The binder covers a patch of TonB from Catalinimonas alkaloidigena that is built mostly from loops, with short stretches of helix and strand alongside. Small nonpolar side chains lie there among serines and charged residues. The binder is a nanobody of 113 residues. All structures and effects on binding described here come from computational prediction, not laboratory measurement.

Target sequence: MPEPVGGKAAFGNYLSKTLTYPKLARKEKIQGRVFVEFIVEKDGSLTNARIVKGIGGGCDEEALKAINASSPWIPGKHEGTLTRVRMIIPITFTL

Starting nanobody: QVQLQESGGGLVQPGGSLRLSCAASGTIVSSSNLGWYRQAPGKERELVASILSSGVIYYAESVEGRFTISRDNVKNTLYLQMNSLKPEDTAMYYCRDNTRNSWGQGTQVTVSS

Co-folded model of the target and the binder:
């Protein structure tokens, strides 16, 4: 399975530094998980990022931006061969 | 506007060394996830090495122990030191600012006896 470079801990730290709680979402007290789908290509680049389940208030756009800016990922392998892998990753917004 | 310019490619014999440079403008290399990629004729582009803004480094298995990625924040430049070069390393090498999804034009590395 693909992994972010540096592993889950480095990715969590990256998110905490990168995500900005949107003003509208904070004012409206919108919280929850935004599910972002994307493909990790054989070269570790990310393509076709989209929101499959959002919470609105600008959070969806922030999650999309953060995922795209997290490139590169370590590519997936199937039986020793690099392969394209579709991922769905939750991005959590909590006040 | 991010601009990336690679240099340092060339023709080298097997076992030789080259250092690639990628001069950046419109971005700050210390704030970006950066990578070196290569594409040989008729092959798919592959990630060779990356250095994240955090300083975390990744190497593809095919180059680990032979290649070293680094950056100079004063010169705003990304480097790839390539030692013990093999004919299999022949490719066009590209630097990329992954954070801003910007590519350089590429520099050719040819390893041939």
């Amino acid at each position: 399975m693909p992994e972010p470079v540096g592993g889950k801990a480095a990715f969590g730290n990256y998110l905490s530094k990168t995500l900005t709680y949107p003003k509208l979402a904070r004012k409206e007290k919108i919280q929850g998980r935004v599910f972002v789908e994307f493909i990790v290509e054989k070269d570790g680049s990310l393509t076709n990022a989209r929101i499959v389940k959002g919470i609105g208030g600008g959070c969806d756009e922030e999650a999309l931006k953060a995922i795209n800016a997290s490139s590169p990922w370590i590519p997936g392998k199937h039986e020793g061969t690099l392969t394209r892998v579709r991922m769905i990753i939750p991005i959590t917004f909590t006040l | 506007q991010v601009q990336l310019q690679e240099s340092g490619g060339g023709l080298v014999q097997p076992g030789g060394s080259l250092r690639l440079s990628c001069a950046a403008s419109g971005t700050i290399v210390s704030s970006s996830n950066l990578g070196w990629y290569r594409q040989a004729p008729g092959k798919e582009r592959e990630l060779v090495a990356s250095i994240l803004s955090s300083g975390v480094i990744y190497y593809a298995e095919s180059v680990e122990g032979r290649f070293t990625i680094s950056r100079d924040n004063v010169k705003n430049t990304l480097y790839l030191q390539m030692n013990s070069l093999k004919p299999e390393d022949t490719a066009m090498y590209y630097c990329r600012d992954n954070t801003r999804n910007s590519w350089g034009q590429g520099t050719q590395v040819t390893v041939s006896s």

Residues are numbered sequentially along each chain, without an antibody numbering scheme. Each design is made from the best design so far and compared with it. Edits always refer to the binder.

## Design 1: Y58H

Y58H changes a CDR2 tyrosine whose partners are unknown, because the starting nanobody cannot be placed reliably on the target. With this edit, predicted binding improves. H58 rests against target V5 and I74, and its smaller ring may fit these nonpolar side chains more easily. Y58H is carried forward.

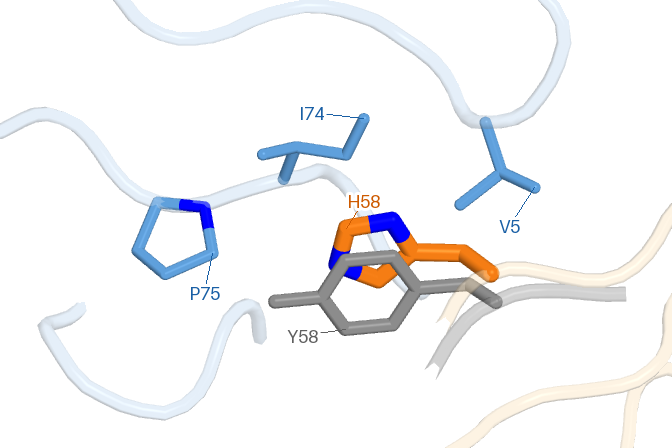
Y58H is shown near target V5, I74 and P75, with the old side chain in gray, the new one in orange and target residues in blue. Dashes in these pictures mark polar contacts in a single prediction; the text goes by what most predictions agree on, which may be fewer bonds.

## Design 2: H58R and R96L

H58R replaces the ring lying on target V5 and I74, while R96L replaces a CDR3 arginine that grazes target S45 and S71. If the binder takes both edits, the complex is predicted to form far less readily. The model no longer settles on a placement, so there are no new contacts to read and neither edit can be singled out. Both are dropped.

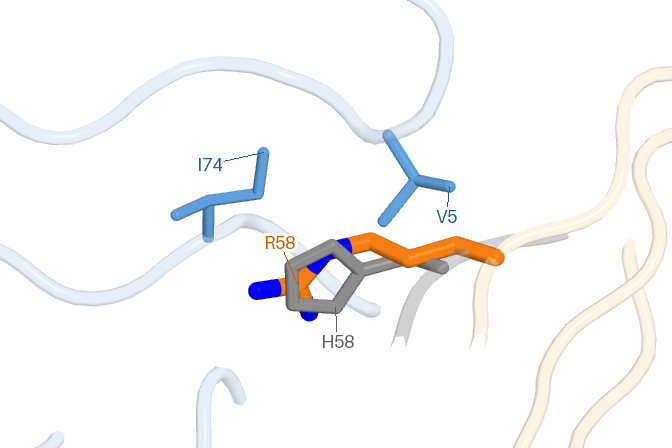
H58R is shown with target V5 and I74.

## Design 3: V56W

V56W puts tryptophan in place of a CDR2 valine that sits against target V5. Were the binder to take it on, the expected result would be a loss of binding. Its position on the target becomes uncertain again, perhaps because the indole is too bulky for this spot. V56 stays.

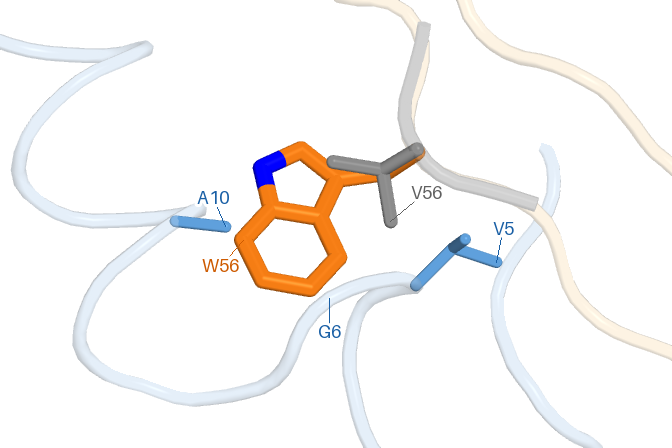
V56W is shown with target V5, G6 and A10.

## Design 4: N98F

N98F replaces a CDR3 asparagine that hydrogen-bonds to target S71 and lies against S71 and P72. With it in place, the binder plausibly binds better in the model. F98 gives up the hydrogen bond but still covers both residues, and an aromatic face is probably a better partner for the proline ring. In the binder's framework, Y37 gains a hydrogen bond to the backbone of target D43, while E44 loses contact with target K42. N98F is kept.

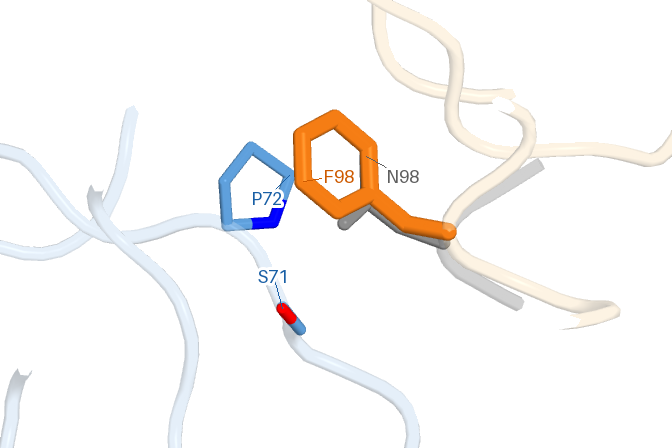
N98F is shown with target S71 and P72.

## Design 5: V56F and F98A

V56F enlarges the side chain on target V5, and F98A removes the ring over target S71 and P72. The pair weakens predicted binding sharply. F56 meets target G6 and A10 instead of V5, A98 reaches only S71, and binder Y37 loses its hydrogen bond to target D43. Added bulk at 56 and lost coverage at 98 could each be responsible. Neither edit is kept.

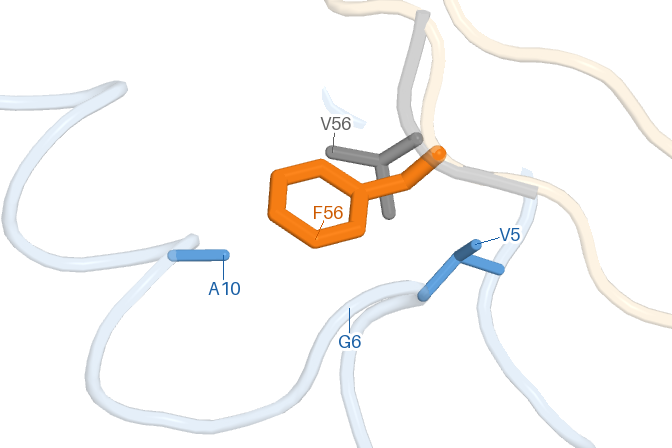
V56F is shown with target V5, G6 and A10.

## Design 6: L52F

L52F changes a CDR2 leucine that leans on target V5. What is modeled here is that single edit, and it appears to impair binding greatly. F52 keeps V5 and extends to target S71 and P72, so lost contact does not explain the result. A broad, rigid ring may simply fit poorly here. L52 stays.

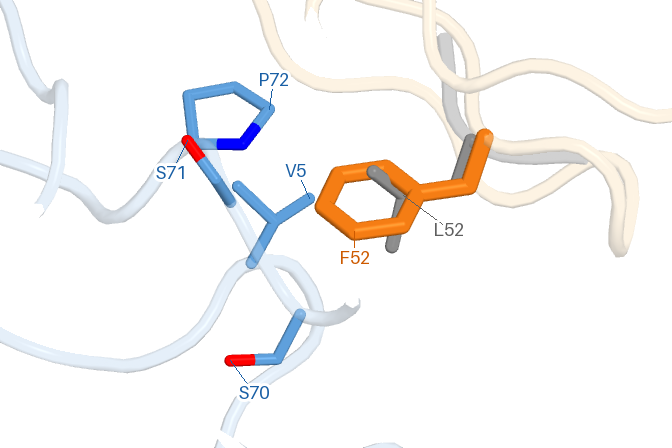
L52F is shown with target V5, S70, S71 and P72.

## Design 7: S50Q and V56I

S50Q lengthens a CDR2 serine that just brushes target V5 and P72, and V56I enlarges the valine on V5. With these edits, predicted binding weakens greatly. Q50 lies against P72, and I56 against V5 and G6. Binder L52 gains P72, but binder L47 loses it and H58 comes away from V5. A polar amide on the proline or crowding at 56 might be the cost. Both edits are dropped.

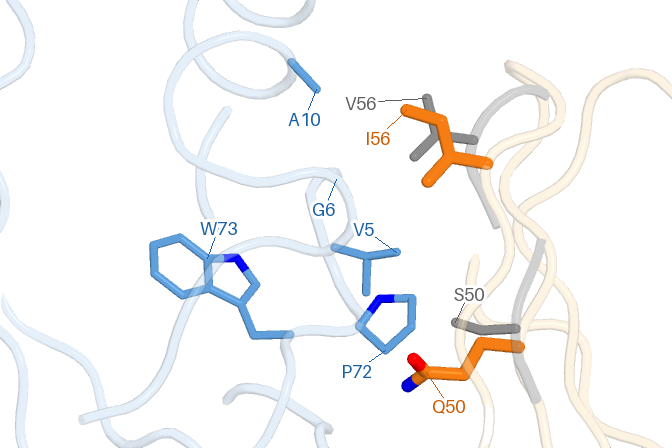
V56I and S50Q are shown with target V5, G6, A10, P72 and W73.

## Design 8: S50L and V56S

S50L makes the serine skimming target V5 and P72 nonpolar, while V56S shrinks the valine on V5. If the binder undergoes both, the complex is expected to form more readily. L50 sits on P72, and S56 still meets V5. Binder N33 and L52 also gain P72 as L47 loses it, and F98 adds target S45. Leucine may suit the proline while serine leaves room to settle, but the two effects cannot be separated. Both edits go forward.

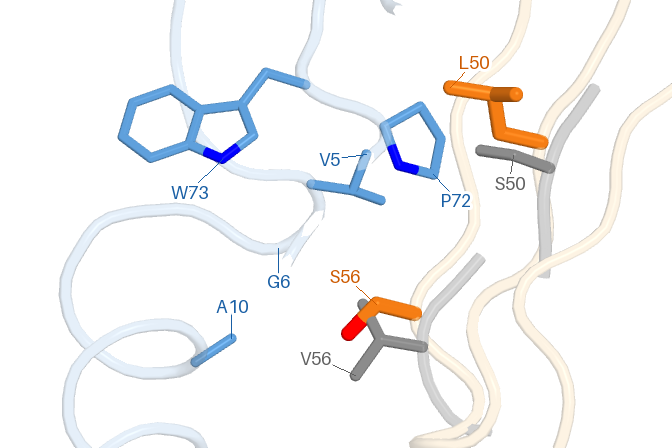
V56S and S50L are shown with target V5, G6, A10, P72 and W73.

## Design 9: N101K

N101K adds a positive charge at a CDR3 position with no lasting contact with the target. Were the binder to adopt it, the predicted result would be an improvement in binding. K101 finds no regular partner either, so the contacts leave the gain unexplained. N101K joins the best design so far.

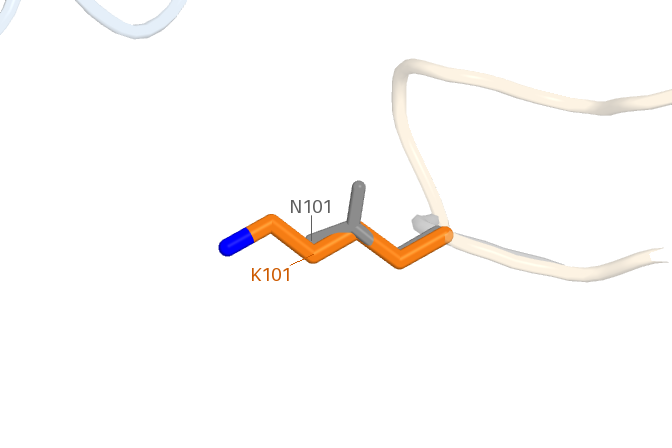
N101K is shown, with no target residue close enough to draw.

## Design 10: L52R and I57L

L52R puts a charge where leucine now covers target V5 and P72, and I57L reshapes a CDR2 residue that only grazes V5. With the pair in place, the binder plausibly binds far worse in the model. R52 keeps V5 and hydrogen-bonds to the backbone of target S70 but leaves P72, while L57 remains at the margin of V5. Losing nonpolar cover on the proline is a likely cause, although neither edit is tested alone. Both are dropped.

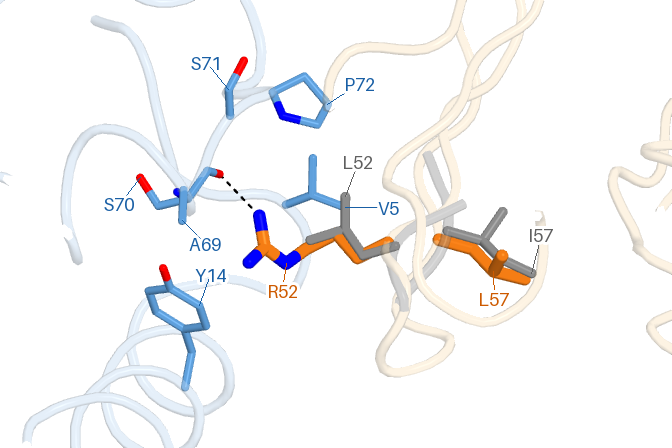
L52R and I57L are shown with target V5, Y14, A69, S70, S71 and P72.

## Design 11: S56I and F98S

S56I enlarges the serine on target V5, and F98S removes the ring spanning target S45, S71 and P72. Together they weaken computed binding by a wide margin. I56 makes only glancing contact with target V5, G6 and A10, S98 retains just P72, and binder L52 slips off P72. The interface seems to loosen at both sites, and this design alone cannot apportion the loss. Neither edit is kept.

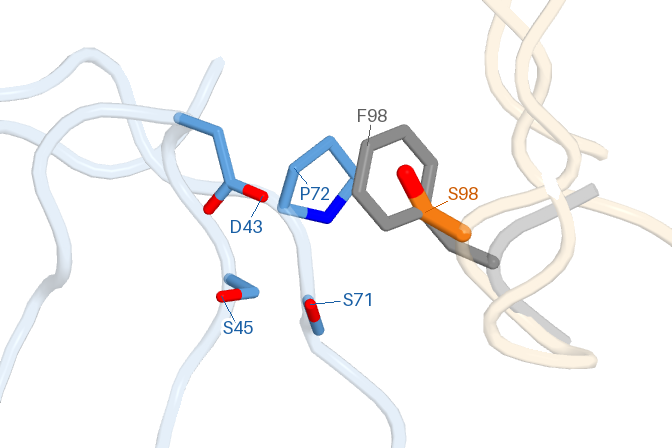
F98S is shown with target D43, S45, S71 and P72.

## Design 12: F98Y

F98Y adds a hydroxyl to the ring lying across target S45, S71 and P72. As modeled, this small addition appears to impair binding severely. Y98 hydrogen-bonds to the backbone of target D43 and keeps S45 and P72, but loses S71. Accommodating the hydroxyl may pull the ring out of its preferred position. F98 stays.

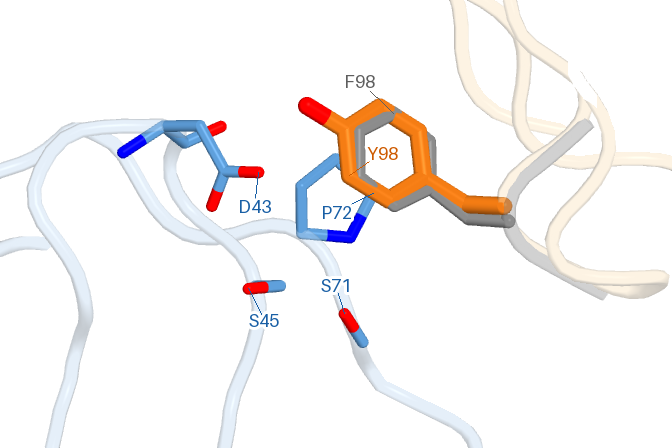
F98Y is shown with target D43, S45, S71 and P72.

## Design 13: F98M

F98M offers a flexible nonpolar chain in place of the ring on target S45, S71 and P72. With methionine, predicted binding falls steeply. M98 touches S45 and P72 but, like tyrosine, misses S71. Nonpolar character alone seems insufficient, and the flat shape of phenylalanine probably matters. The edit is dropped.

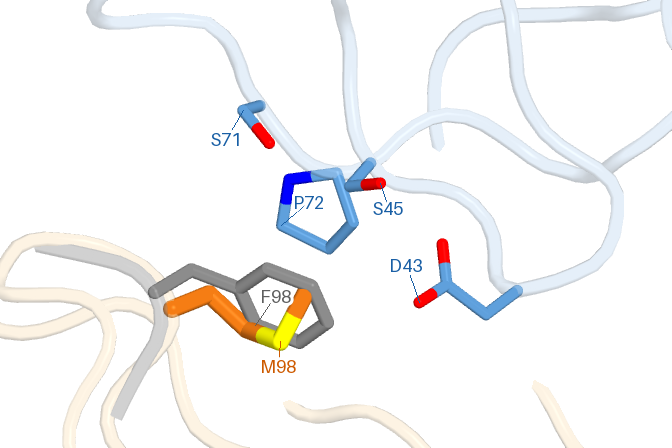
F98M is shown with target D43, S45, S71 and P72.

## Design 14: F98S

F98S, this time alone, replaces the same ring over target S45, S71 and P72. If the binder undergoes this edit, the complex is predicted to form much less readily. S98 reaches only P72 and is presumably too small to cover the patch. F98S thus suffices for a large loss like that of design 11, which leaves the contribution of S56I there unknown. F98 is retained.

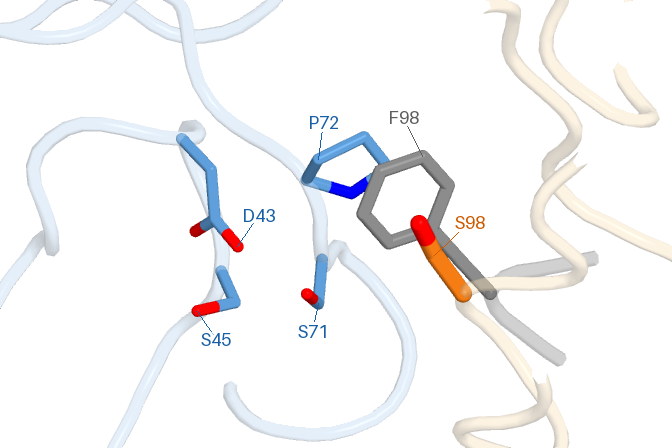
F98S is shown with target D43, S45, S71 and P72.

## Design 15: L52M

L52M swaps the branched leucine on target V5 and P72 for an unbranched side chain. Were the binder to take it on, the expected result would be better binding. M52 has the same partners, so any explanation is tentative. It may adapt more closely to them, being more flexible than leucine or phenylalanine and lacking the charge of arginine. L52M is carried forward.

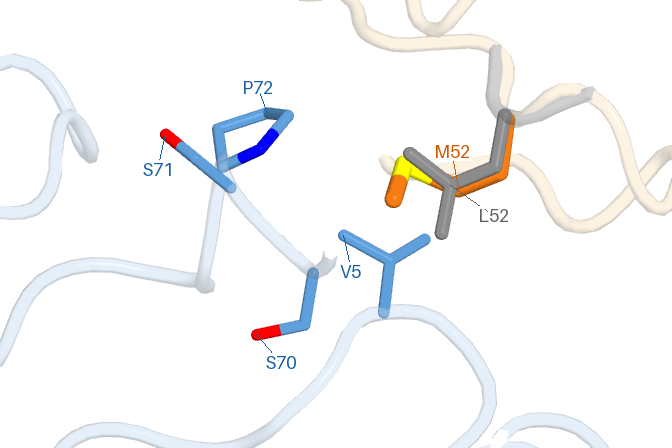
L52M is shown with target V5, S70, S71 and P72.

## Design 16: R96Y

R96Y replaces an arginine that, in the best design so far, forms a salt bridge with target D43. With tyrosine in place, the binder plausibly binds worse in the model. Y96 holds no consistent contact with the target, and the lost charge pairing is the likely reason. R96 stays.

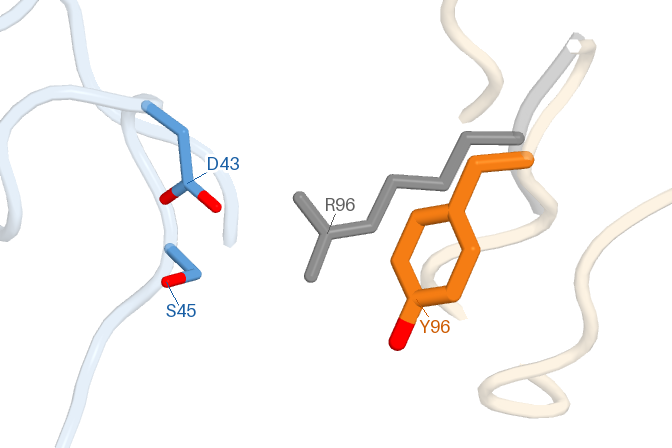
R96Y is shown with target D43 and S45.

## Design 17: R96N

R96N puts a short, neutral amide in place of the arginine paired with target D43. The edit greatly weakens predicted binding. N96 also fails to engage the target, which suggests that polarity cannot stand in for arginine's reach and charge. The contacts do not show why it fares worse than tyrosine. It is dropped.

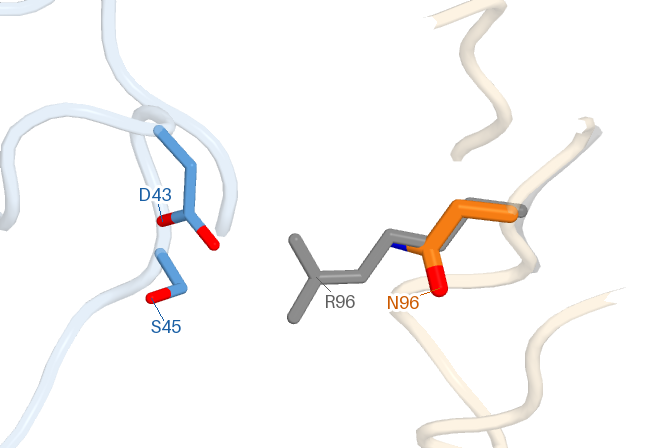
R96N is shown with target D43 and S45.

## Design 18: S56T

S56T adds a methyl group to the serine against target V5. What is modeled here appears to impair binding. T56 still meets V5, but binder N33 loses contact with target P72, and framework E61 loses a salt bridge with target K77. Even this little extra bulk may shift how the nanobody sits, in keeping with the losses in designs carrying larger residues here. S56 stays.

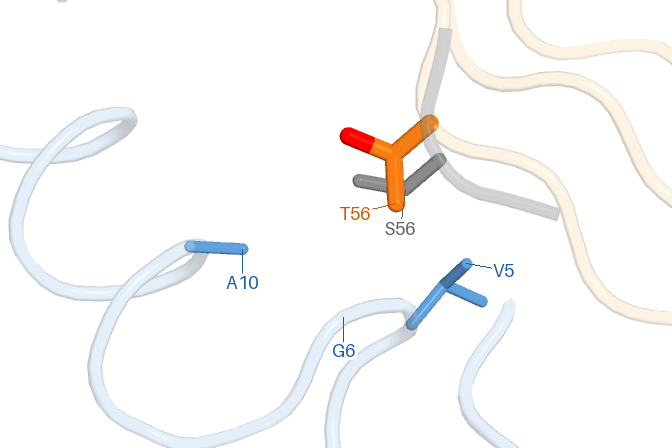
S56T is shown with target V5, G6 and A10.

## Design 19: I28T

I28T makes a CDR1 isoleucine more polar, at a position with no persistent target contact. With this edit, predicted binding holds about steady. T28 likewise stays out of the interface, which probably accounts for the lack of effect. The edit is not carried forward.

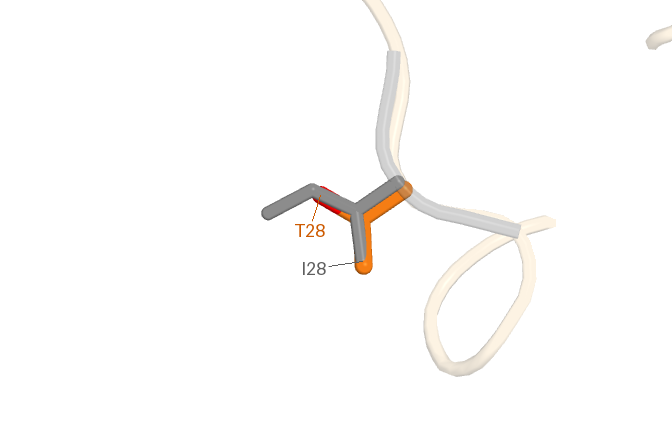
I28T is shown, with no target residue near enough to draw.

## The resulting nanobody

Design 15 is the best overall, carrying S50L, L52M, V56S, Y58H, N98F and N101K. Its predicted binding is far better than that of the starting nanobody, and its interface is modeled with confidence.

Final sequence: QVQLQESGGGLVQPGGSLRLSCAASGTIVSSSNLGWYRQAPGKERELVALIMSSGSIHYAESVEGRFTISRDNVKNTLYLQMNSLKPEDTAMYYCRDFTRKSWGQGTQVTVSS

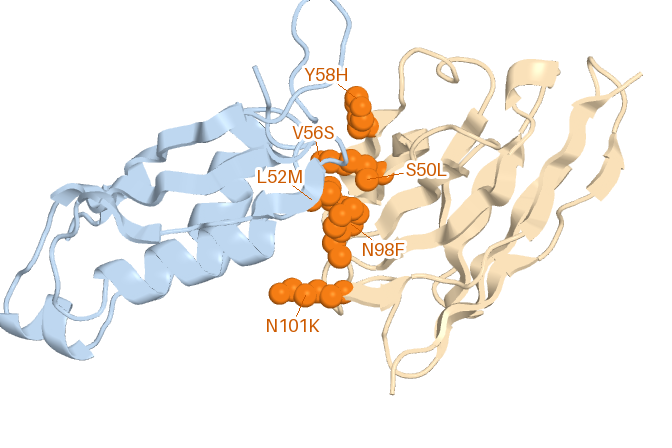
The whole final complex is shown with the target in pale blue, the binder in pale orange and the side chains that differ from the start as orange spheres.

## What this target wants

The predictions favor nonpolar cover on target P72 and V5. Binder F98 spans target S45, S71 and P72, and phenylalanine outperforms every alternative tried there. Methionine at 52 bridges V5 and P72. Leucine at 50 on P72 and a small serine at 56 on V5 are favored as a pair, while histidine at 58, which ends up against target I74, is preferred to tyrosine.

Polar contacts surround this center. The best supported is the salt bridge from binder R96 to target D43, where a long, positive side chain appears to be needed. Binder Y37 hydrogen-bonds to the backbone of D43, and binder N33 lies on P72 while hydrogen-bonding to the backbone of target A69 and S71. Binder E44 and E61 pair with target K42 and K77, respectively. These supporting residues are never edited, so their individual worth is untested. Lysine at 101 is favored without an evident contact.

The predictions argue against bulk at 56, phenylalanine at 52, a neutral residue at 96 and replacing the phenyl ring at 98. They also suggest caution about trading nonpolar fit for a hydrogen bond, since the designs with Y98 and R52 each gain one and still lose much of their predicted binding.